# Designing a minibinder against a cyanobacterial AIG2-like protein

The target was a gamma-glutamylcyclotransferase AIG2-like domain-containing protein from Cyanobacteriota.

Target sequence: MSIQVFVYGTLKPGEVNYQRYCEGKVIAAQPAIALGQLFNLPIGYPAMIPGNSPVRGFLLTFTEPTLLTVLDQLEDYNPQRIPEDNEYYRQQVTIYDLANQSLGQAWIYLMQPERVQRLGGTLISSGWWNPMKSEL

The starting design was an 85-residue minibinder: QVEEMFRRRLEALAERADRGELSEEFYAEFYKFARKVMRYFSKQLREAEKNGKEYEEVRRRLEEFIELLRELREKFARAGYFAFR

This is the structural model for those sequences.
């Protein structure tokens, strides 16, 4: 049984956490789109909140459920905690390819909008997070 | 007391960077630490929402830590530890 996760930040192929946590464990990675709103946080990592704008990223496919546990730990998601105490939470959403065709459901890590505001997040209107531009 | 621990940790990380000990593993340590600082201040700001003076004091300290963290992150950027290098 495969597990699918949409990534848009430090877990994208070519980014630091993909190499550290995903390389060698992922059986497929393809460009993809999720609907939401993408923000840059002041230290230079991103957060997505619910919304209707295209966010560009990658759909990762893997079979080992331990990778999902590792990603939950990286994103500070614990389903036994109240949502306000987690840095990110995850949910299933529809993911699209670059031709806007559905790729089915995948997990996505989101941040509470109140937390993004509290931390001074700034909108990334292009829908693509670039770590070199995150210094604003 | 927690914030004093953060300052000491930042100083230690900065010393490692200044000695040229930059690596992917070191960036991962920095990244986790930076997020820990942000999680702490998010909670402090949430708890201070009822008191505007206290809220502004906590925000000022958060902004100080953000500046220090950005300075350290810049050392990694100059050394090419981002995907767009």
């Amino acid at each position: 049984m495969s597990i699918q996760v949409f990534v848009y930040g430090t877990l994208k192929p070519g980014e630091v956490n993909y190499q550290r946590y995903c390389e060698g464990k992922v059986i497929a990675a393809q460009p993809a789109i999720a609907l939401g709103q993408l923000f840059n946080l002041p230290i230079g990592y991103p957060a997505m909140i619910p919304g209707n704008s295209p966010v560009r990223g990658f759909l990762l496919t893997f079979t080992e459920p331990t990778l999902l546990t590792v990603l939950d730990q990286l994103e500070d998601y614990n389903p036994q905690r109240i949502p306000e105490d987690n840095e990110y939470y995850r949910q299933q959403v529809t993911i699209y390819d670059l031709a806007n065709q559905s790729l089915g459901q995948a997990w996505i890590y989101l941040m509470q909008p109140e937390r993004v505001q509290r931390l001074g997040g700034t909108l990334i209107s292009s829908g693509w997070w670039n770590p070199m531009k995150s210094e604003l | 007391q927690v914030e004093e621990m953060f300052r000491r940790r930042l100083e230690a990380l900065a010393e490692r960077a200044d000695r040229g000990e930059l690596s992917e593993e070191f960036y991962a340590e920095f990244y986790k630490f930076a997020r820990k600082v942000m999680r702490y201040f998010s909670k402090q700001l949430r708890e201070a929402e009822k008191n505007g003076k206290e809220y502004e004091e906590v925000r000022r300290r958060l902004e100080e830590f953000i500046e220090l963290l950005r300075e350290l992150r810049e050392k990694f950027a100059r050394a090419g530890y981002f995907a767009f290098r």

The site on the target combined a largely hydrophobic patch (Pro42, Ile43, Tyr45 and Leu119) with acidic residues (Glu75, Asp76, Glu84, Asp85 and Glu87) and a basic pair (Arg115 and Arg118). The binder faced it with helices 2 and 3 and its terminal loop.

All structures and binding outcomes here were computed, and none was measured in an assay. Each candidate was made from, and compared with, the best design so far, called the template. Mutations always refer to the binder.

## 1. R35W, R39Y

R35W and R39Y were predicted to impair binding severely. In helix 2, Arg35 had formed salt bridges with target Glu75 and Glu87, and Arg39 with Asp76 and Glu87. The candidate could not be placed reliably on the target, probably because neutral aromatic rings could not complement this acidic surface.

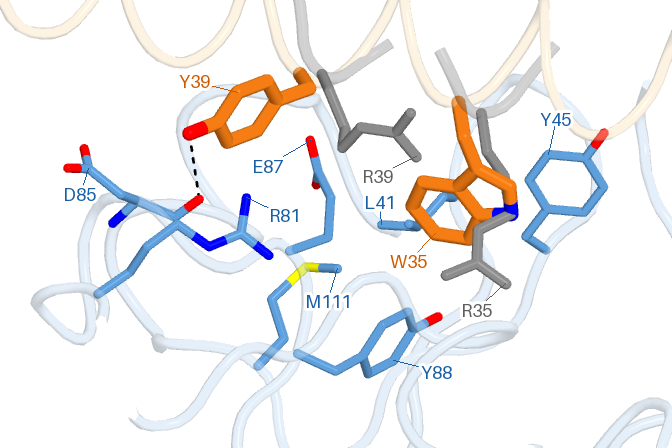
R35W and R39Y with target Tyr45, Asp85 and Glu87, showing old side chains in gray, new ones in orange and target residues in blue. Only one of the repeated predictions is pictured each time, with dashes for its possible hydrogen bonds; only those that persist from model to model count as bonds in the text.

## 2. E24K, R46Y, A83L

With E24K, R46Y and A83L, the modelled interface deteriorated. Tyr46 still lay against target Glu84 and Arg118, but lacked the arginine's salt bridge to Asp85 and hydrogen bond to the Glu84 backbone. Lys24 and Leu83 only grazed the target, making position 46 the likeliest cause.

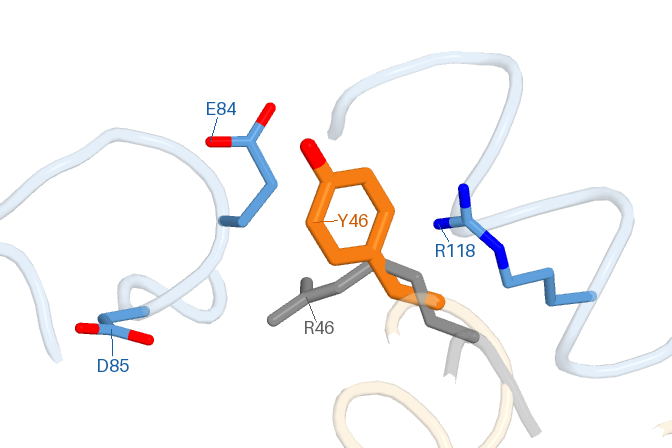
R46Y with target Glu84, Asp85 and Arg118.

## 3. E24R, A83L

E24R with A83L left predicted binding essentially unchanged, and the template was kept. Arg24 gained a hydrogen bond to target Gln19, while Leu83 in the loop brushed Pro131. These peripheral contacts apparently added little.

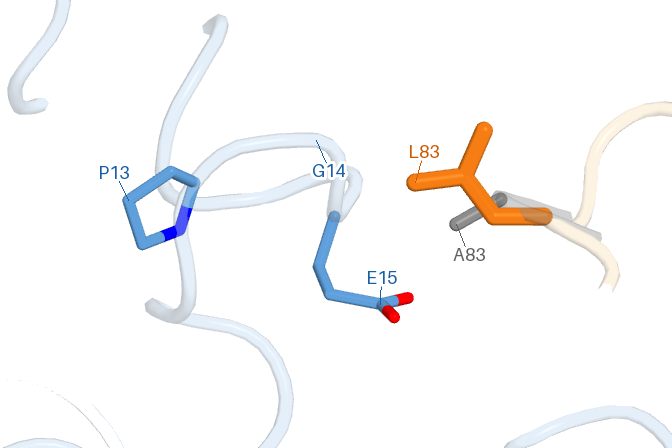
A83L with target Pro13, Gly14 and Glu15.

## 4. E25D, L69Q

The candidate carrying E25D and L69Q was inferior by the score. Asp25 gained a salt bridge to target Arg20, but Gln69 in helix 3 put a polar amide against hydrophobic Ile43, plausibly a poorer match than leucine. The binder shifted, losing Ile66's contact with target Ile43 and Arg73's hydrogen bond to the Pro131 backbone.

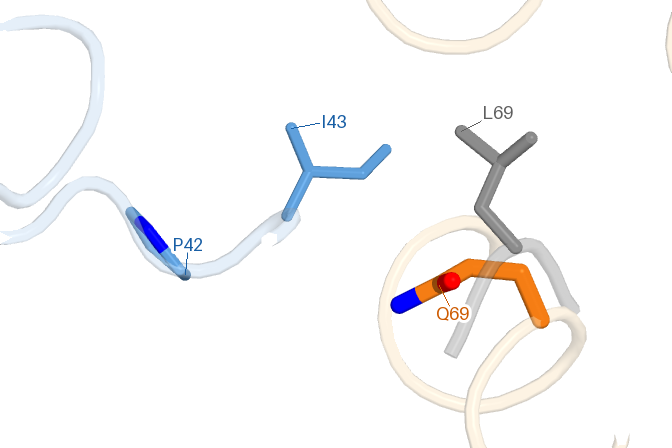
L69Q with target Pro42 and Ile43.

## 5. E25K, R35M, R59S

E25K, R35M and R59S together were predicted to impair binding greatly. No dependable binding arrangement emerged. Methionine lacked the charge with which Arg35 had engaged target Glu75 and Glu87, serine was probably too short to replace Arg59's hydrogen bond to the Arg118 backbone, and Lys25 added positive charge near Arg20. Any of these could have contributed.

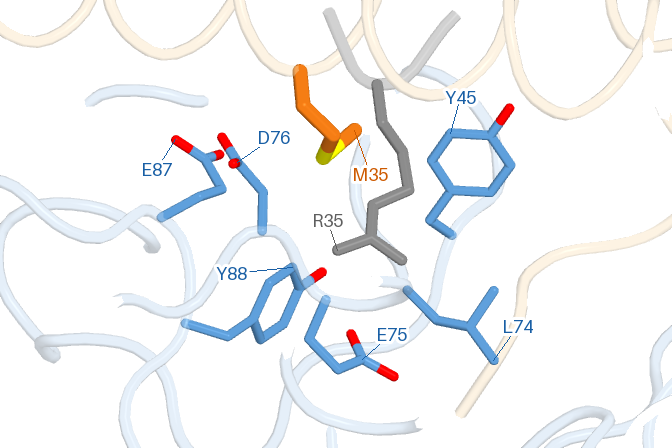
R35M with target Tyr45, Leu74, Glu75 and Glu87.

## 6. E25Y, R46N, I66Y

The modelled interface deteriorated sharply under E25Y, R46N and I66Y. Tyr25 rested against target Arg20, and Tyr66 added a hydrogen bond to the Leu119 backbone. The short Asn46, however, touched only Arg118, and the lost links to Glu84 and Asp85 may have outweighed those gains.

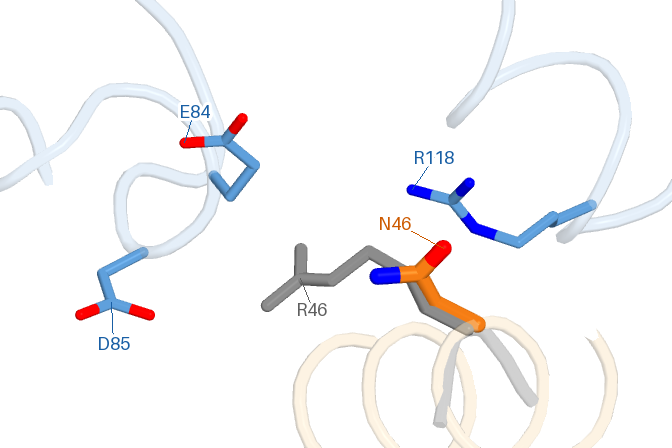
R46N with target Glu84, Asp85 and Arg118.

## 7. Y31E, M38V, R73V

Y31E, M38V and R73V gave a far inferior candidate by the score. Met38, in the middle of helix 2, had spanned target Pro42, Ile43, Tyr45 and Leu119, whereas valine reached only Ile43 and Leu119. Glu31 traded a hydrogen bond with target Thr10 for one with Asn17, Val73 made no lasting contact, and the binder moved. Thinner coverage of the hydrophobic patch was one plausible cause.

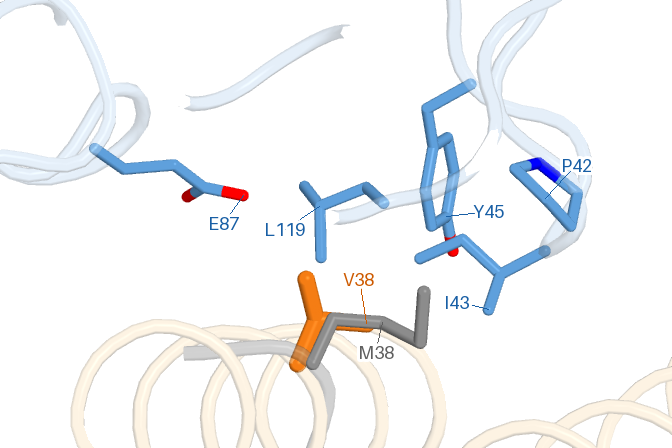
M38V with target Pro42, Ile43, Tyr45 and Leu119.

## 8. E24D, I66V, R73M

E24D, I66V and R73M were predicted to impair binding. Asp24 lost a marginal contact, and Val66 still met target Pro42 and Ile43. Met73 in helix 3 lay against Gly44 and Met132, giving up the arginine's hydrogen bonds to Ser134 and the backbones of Ile43 and Pro131. That was the most visible change, though its effect was not isolated.

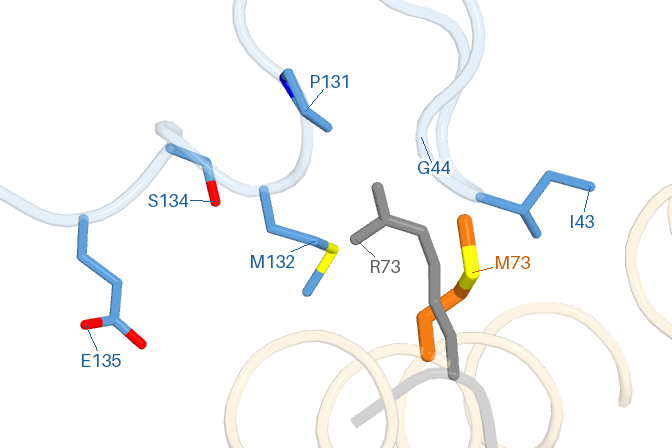
R73M with target Ile43, Gly44, Pro131, Met132 and Ser134.

## 9. R46L, E49F, F84Y

After R46L, E49F and F84Y, the modelled interface deteriorated. Leu46 kept contact only with target Arg118, and Phe49 forfeited the glutamate's salt bridge to that residue. In the loop, Tyr84 no longer leaned on target Pro131. Hydrophobic side chains appeared ill suited to the charged surface facing positions 46 and 49.

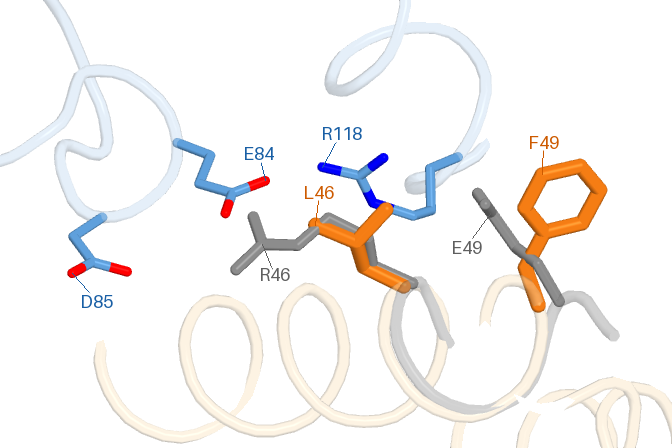
R46L and E49F with target Glu84, Asp85 and Arg118.

## 10. R35E, M38L, R70H

By the score, the combination of R35E, M38L and R70H was far inferior. Its placement was too uncertain to assign contacts. Glu35 would have faced the like charges of target Glu75 and Glu87, a likely source of repulsion. The effects of branching at position 38 and of replacing Arg70, which had hydrogen-bonded to the target's Pro42 backbone, could not be separated from this.

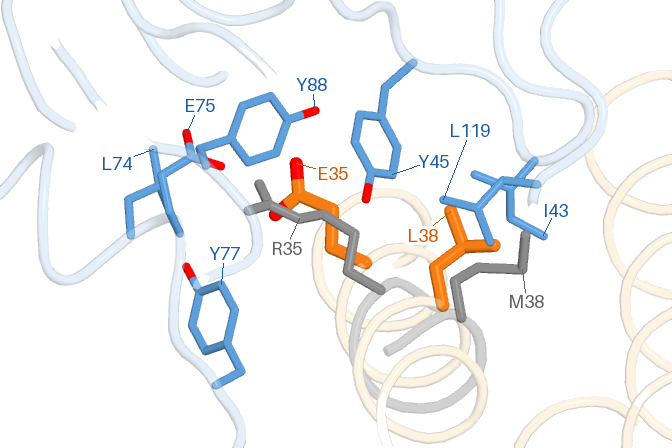
R35E and M38L with target Ile43, Tyr45, Glu75 and Leu119.

## 11. A28V, L62Y

A28V and L62Y were predicted to improve binding, and this candidate became the template. Leu62 in helix 3 had made no persistent contact, but tyrosine reached target Leu119, packing against it and hydrogen-bonding to its backbone. Val28 touched target Arg20, as alanine had. The new contacts suggested that Tyr62 supplied the gain, although it was not tested alone.

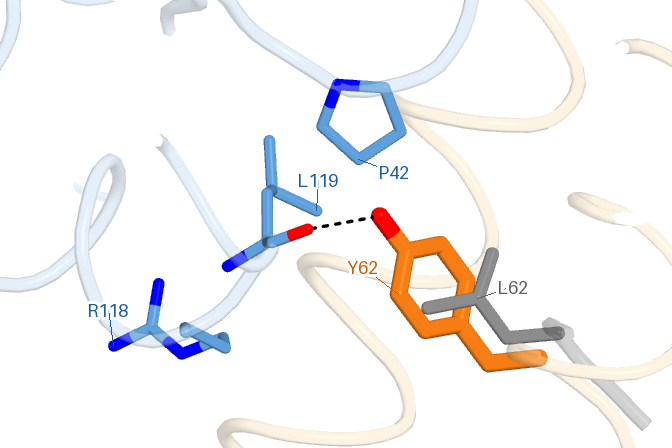
L62Y with target Pro42, Arg118 and Leu119.

## 12. M38W, Y62L

With M38W and Y62L, the modelled interface deteriorated greatly. Restoring Leu62 removed the newly gained contacts with target Leu119. Trp38 touched Pro42, Ile43, Tyr45 and Leu119, so the contacts did not show whether, or why, the larger side chain was harmful.

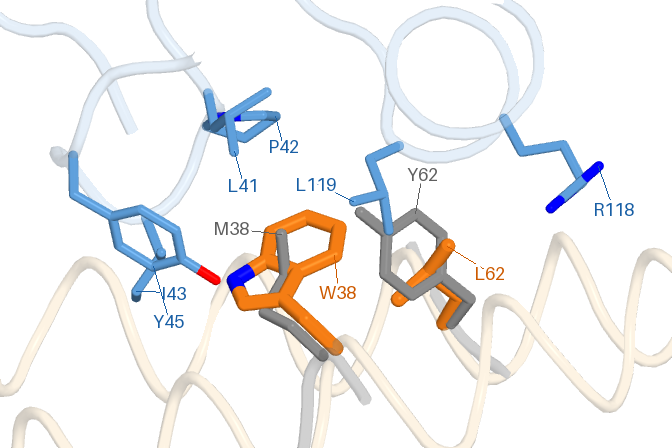
M38W and Y62L with target Pro42, Ile43, Tyr45 and Leu119.

## 13. S42D, I66V, R73L

S42D, I66V and R73L produced a candidate that was superior by the score and became the template. Ser42 in helix 2 had hydrogen-bonded to target Arg115 and Arg118; aspartate formed salt bridges with both, a plausible source of the gain. Leu73 lost a hydrogen bond to the target backbone but kept packing against Ile43, so arginine was not essential there. Val66 only skimmed target Pro42, while binder Arg70 packed against that proline and hydrogen-bonded to its backbone.

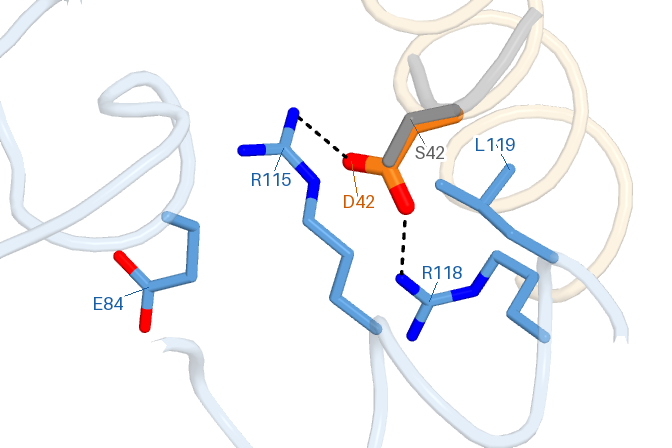
S42D with target Glu84, Arg115, Arg118 and Leu119.

## 14. M38W, Y81D

M38W and Y81D were predicted to impair binding severely. Loop position 81 made no stable contact before or after, which cast suspicion on the tryptophan. Trp38 reached target Leu41, Glu87 and Met111 but left Pro42, as did binder Arg70. The bulky ring may have disturbed the fit even while touching more of the target.

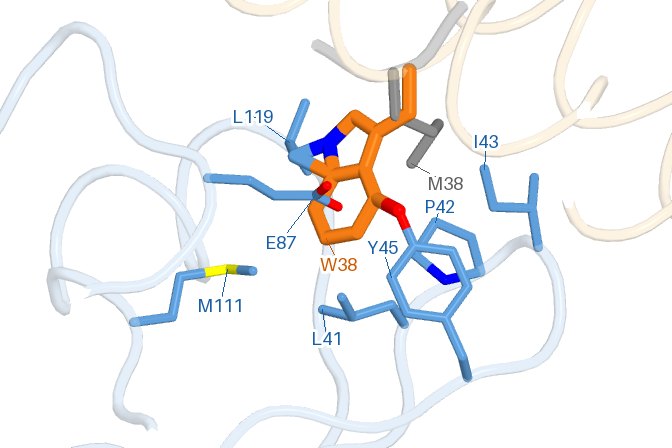
M38W with target Leu41, Pro42, Ile43, Tyr45, Glu87 and Met111.

## 15. Y31F, K32N, R46Y

The modelled interface deteriorated when Y31F, K32N and R46Y were introduced. Lacking the hydroxyl, Phe31 kept target Tyr45 but lost Thr10. Asn32 gave up only a glancing contact with target Tyr21. Tyr46 touched Arg118 without engaging Glu84 or Asp85, again suggesting a need for a long, positive side chain there.

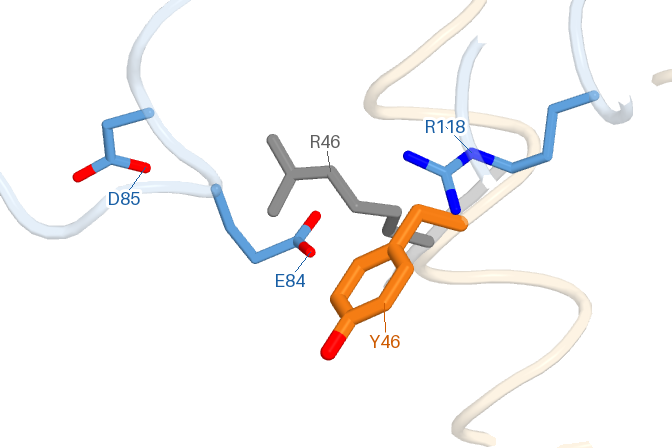
R46Y with target Glu84, Asp85 and Arg118.

## 16. R35V, M38R

R35V with M38R was far inferior by the score. Val35 still touched target Tyr45 but lost the salt bridges to Glu75 and Glu87 and the hydrogen bond to the Leu74 backbone. Arg38 paired with target Glu87 but abandoned Pro42 and Ile43. The binder shifted, and its Arg39 lost hold of Glu87. Exchanging the charged and hydrophobic positions apparently mismatched both with the surface.

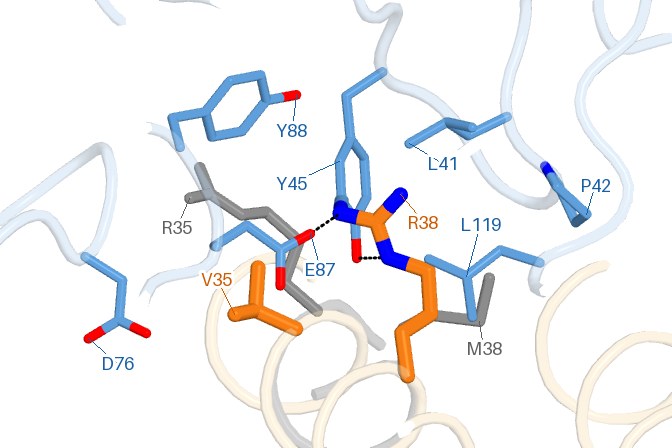
R35V and M38R with target Pro42, Tyr45, Asp76, Glu87 and Leu119.

## 17. E29D, Y31F, R46Y

E29D, Y31F and R46Y were predicted to impair binding. Position 29 had no regular contact in either form. As in candidate 15, Phe31 lost target Thr10, and Tyr46 lost Glu84 and Asp85. The repeated result implicated this pair of mutations without dividing the cost between them.

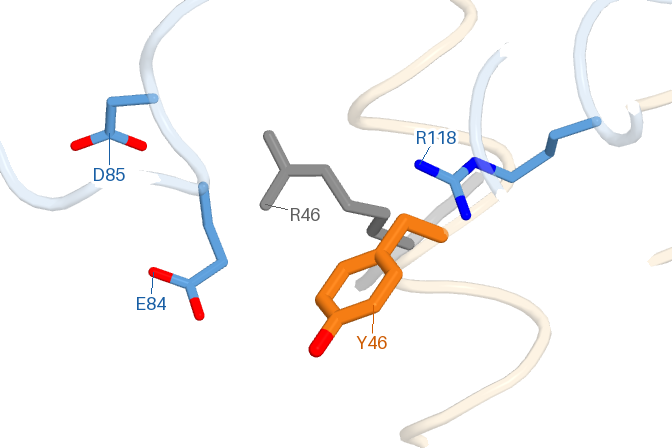
R46Y with target Glu84, Asp85 and Arg118.

## The final design

Candidate 13 was the best overall, carrying A28V, S42D, L62Y, I66V and R73L. It was far superior to the starting design by the score, and its interface was predicted with confidence.

Final sequence: QVEEMFRRRLEALAERADRGELSEEFYVEFYKFARKVMRYFDKQLREAEKNGKEYEEVRRRYEEFVELLRELLEKFARAGYFAFR

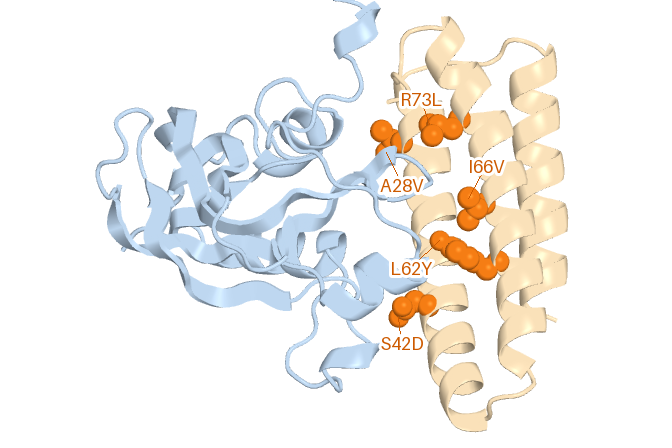
The final complex, with the target in pale blue, the binder in pale orange and side chains that differ from the start as orange spheres.

## What the target wants from a binder

The predictions favored a hydrophobic center bordered by matched charges. Binder Met38 covered target Pro42, Ile43, Tyr45 and Leu119, supported by Leu69 and Leu73 against Ile43. Tyr31 met target Thr10 and Tyr45, while Tyr62 offered both a ring and a hydrogen bond to Leu119.

Toward the target's acidic residues, the predictions favored arginine at binder positions 35, 39 and 46. Toward target Arg115 and Arg118, they favored acidic side chains, with Asp42 engaging both and Glu49 engaging Arg118. Binder Arg59 and Arg70 added hydrogen bonds to the target backbone.

The changes to avoid were removing the positive charge at 35 or 46 and putting a shorter, branched, bulkier or charged residue in place of Met38. Every candidate that did so was predicted to bind less well, although each also carried other mutations. New contacts at the rim, around binder positions 24 and 25, brought no evident benefit.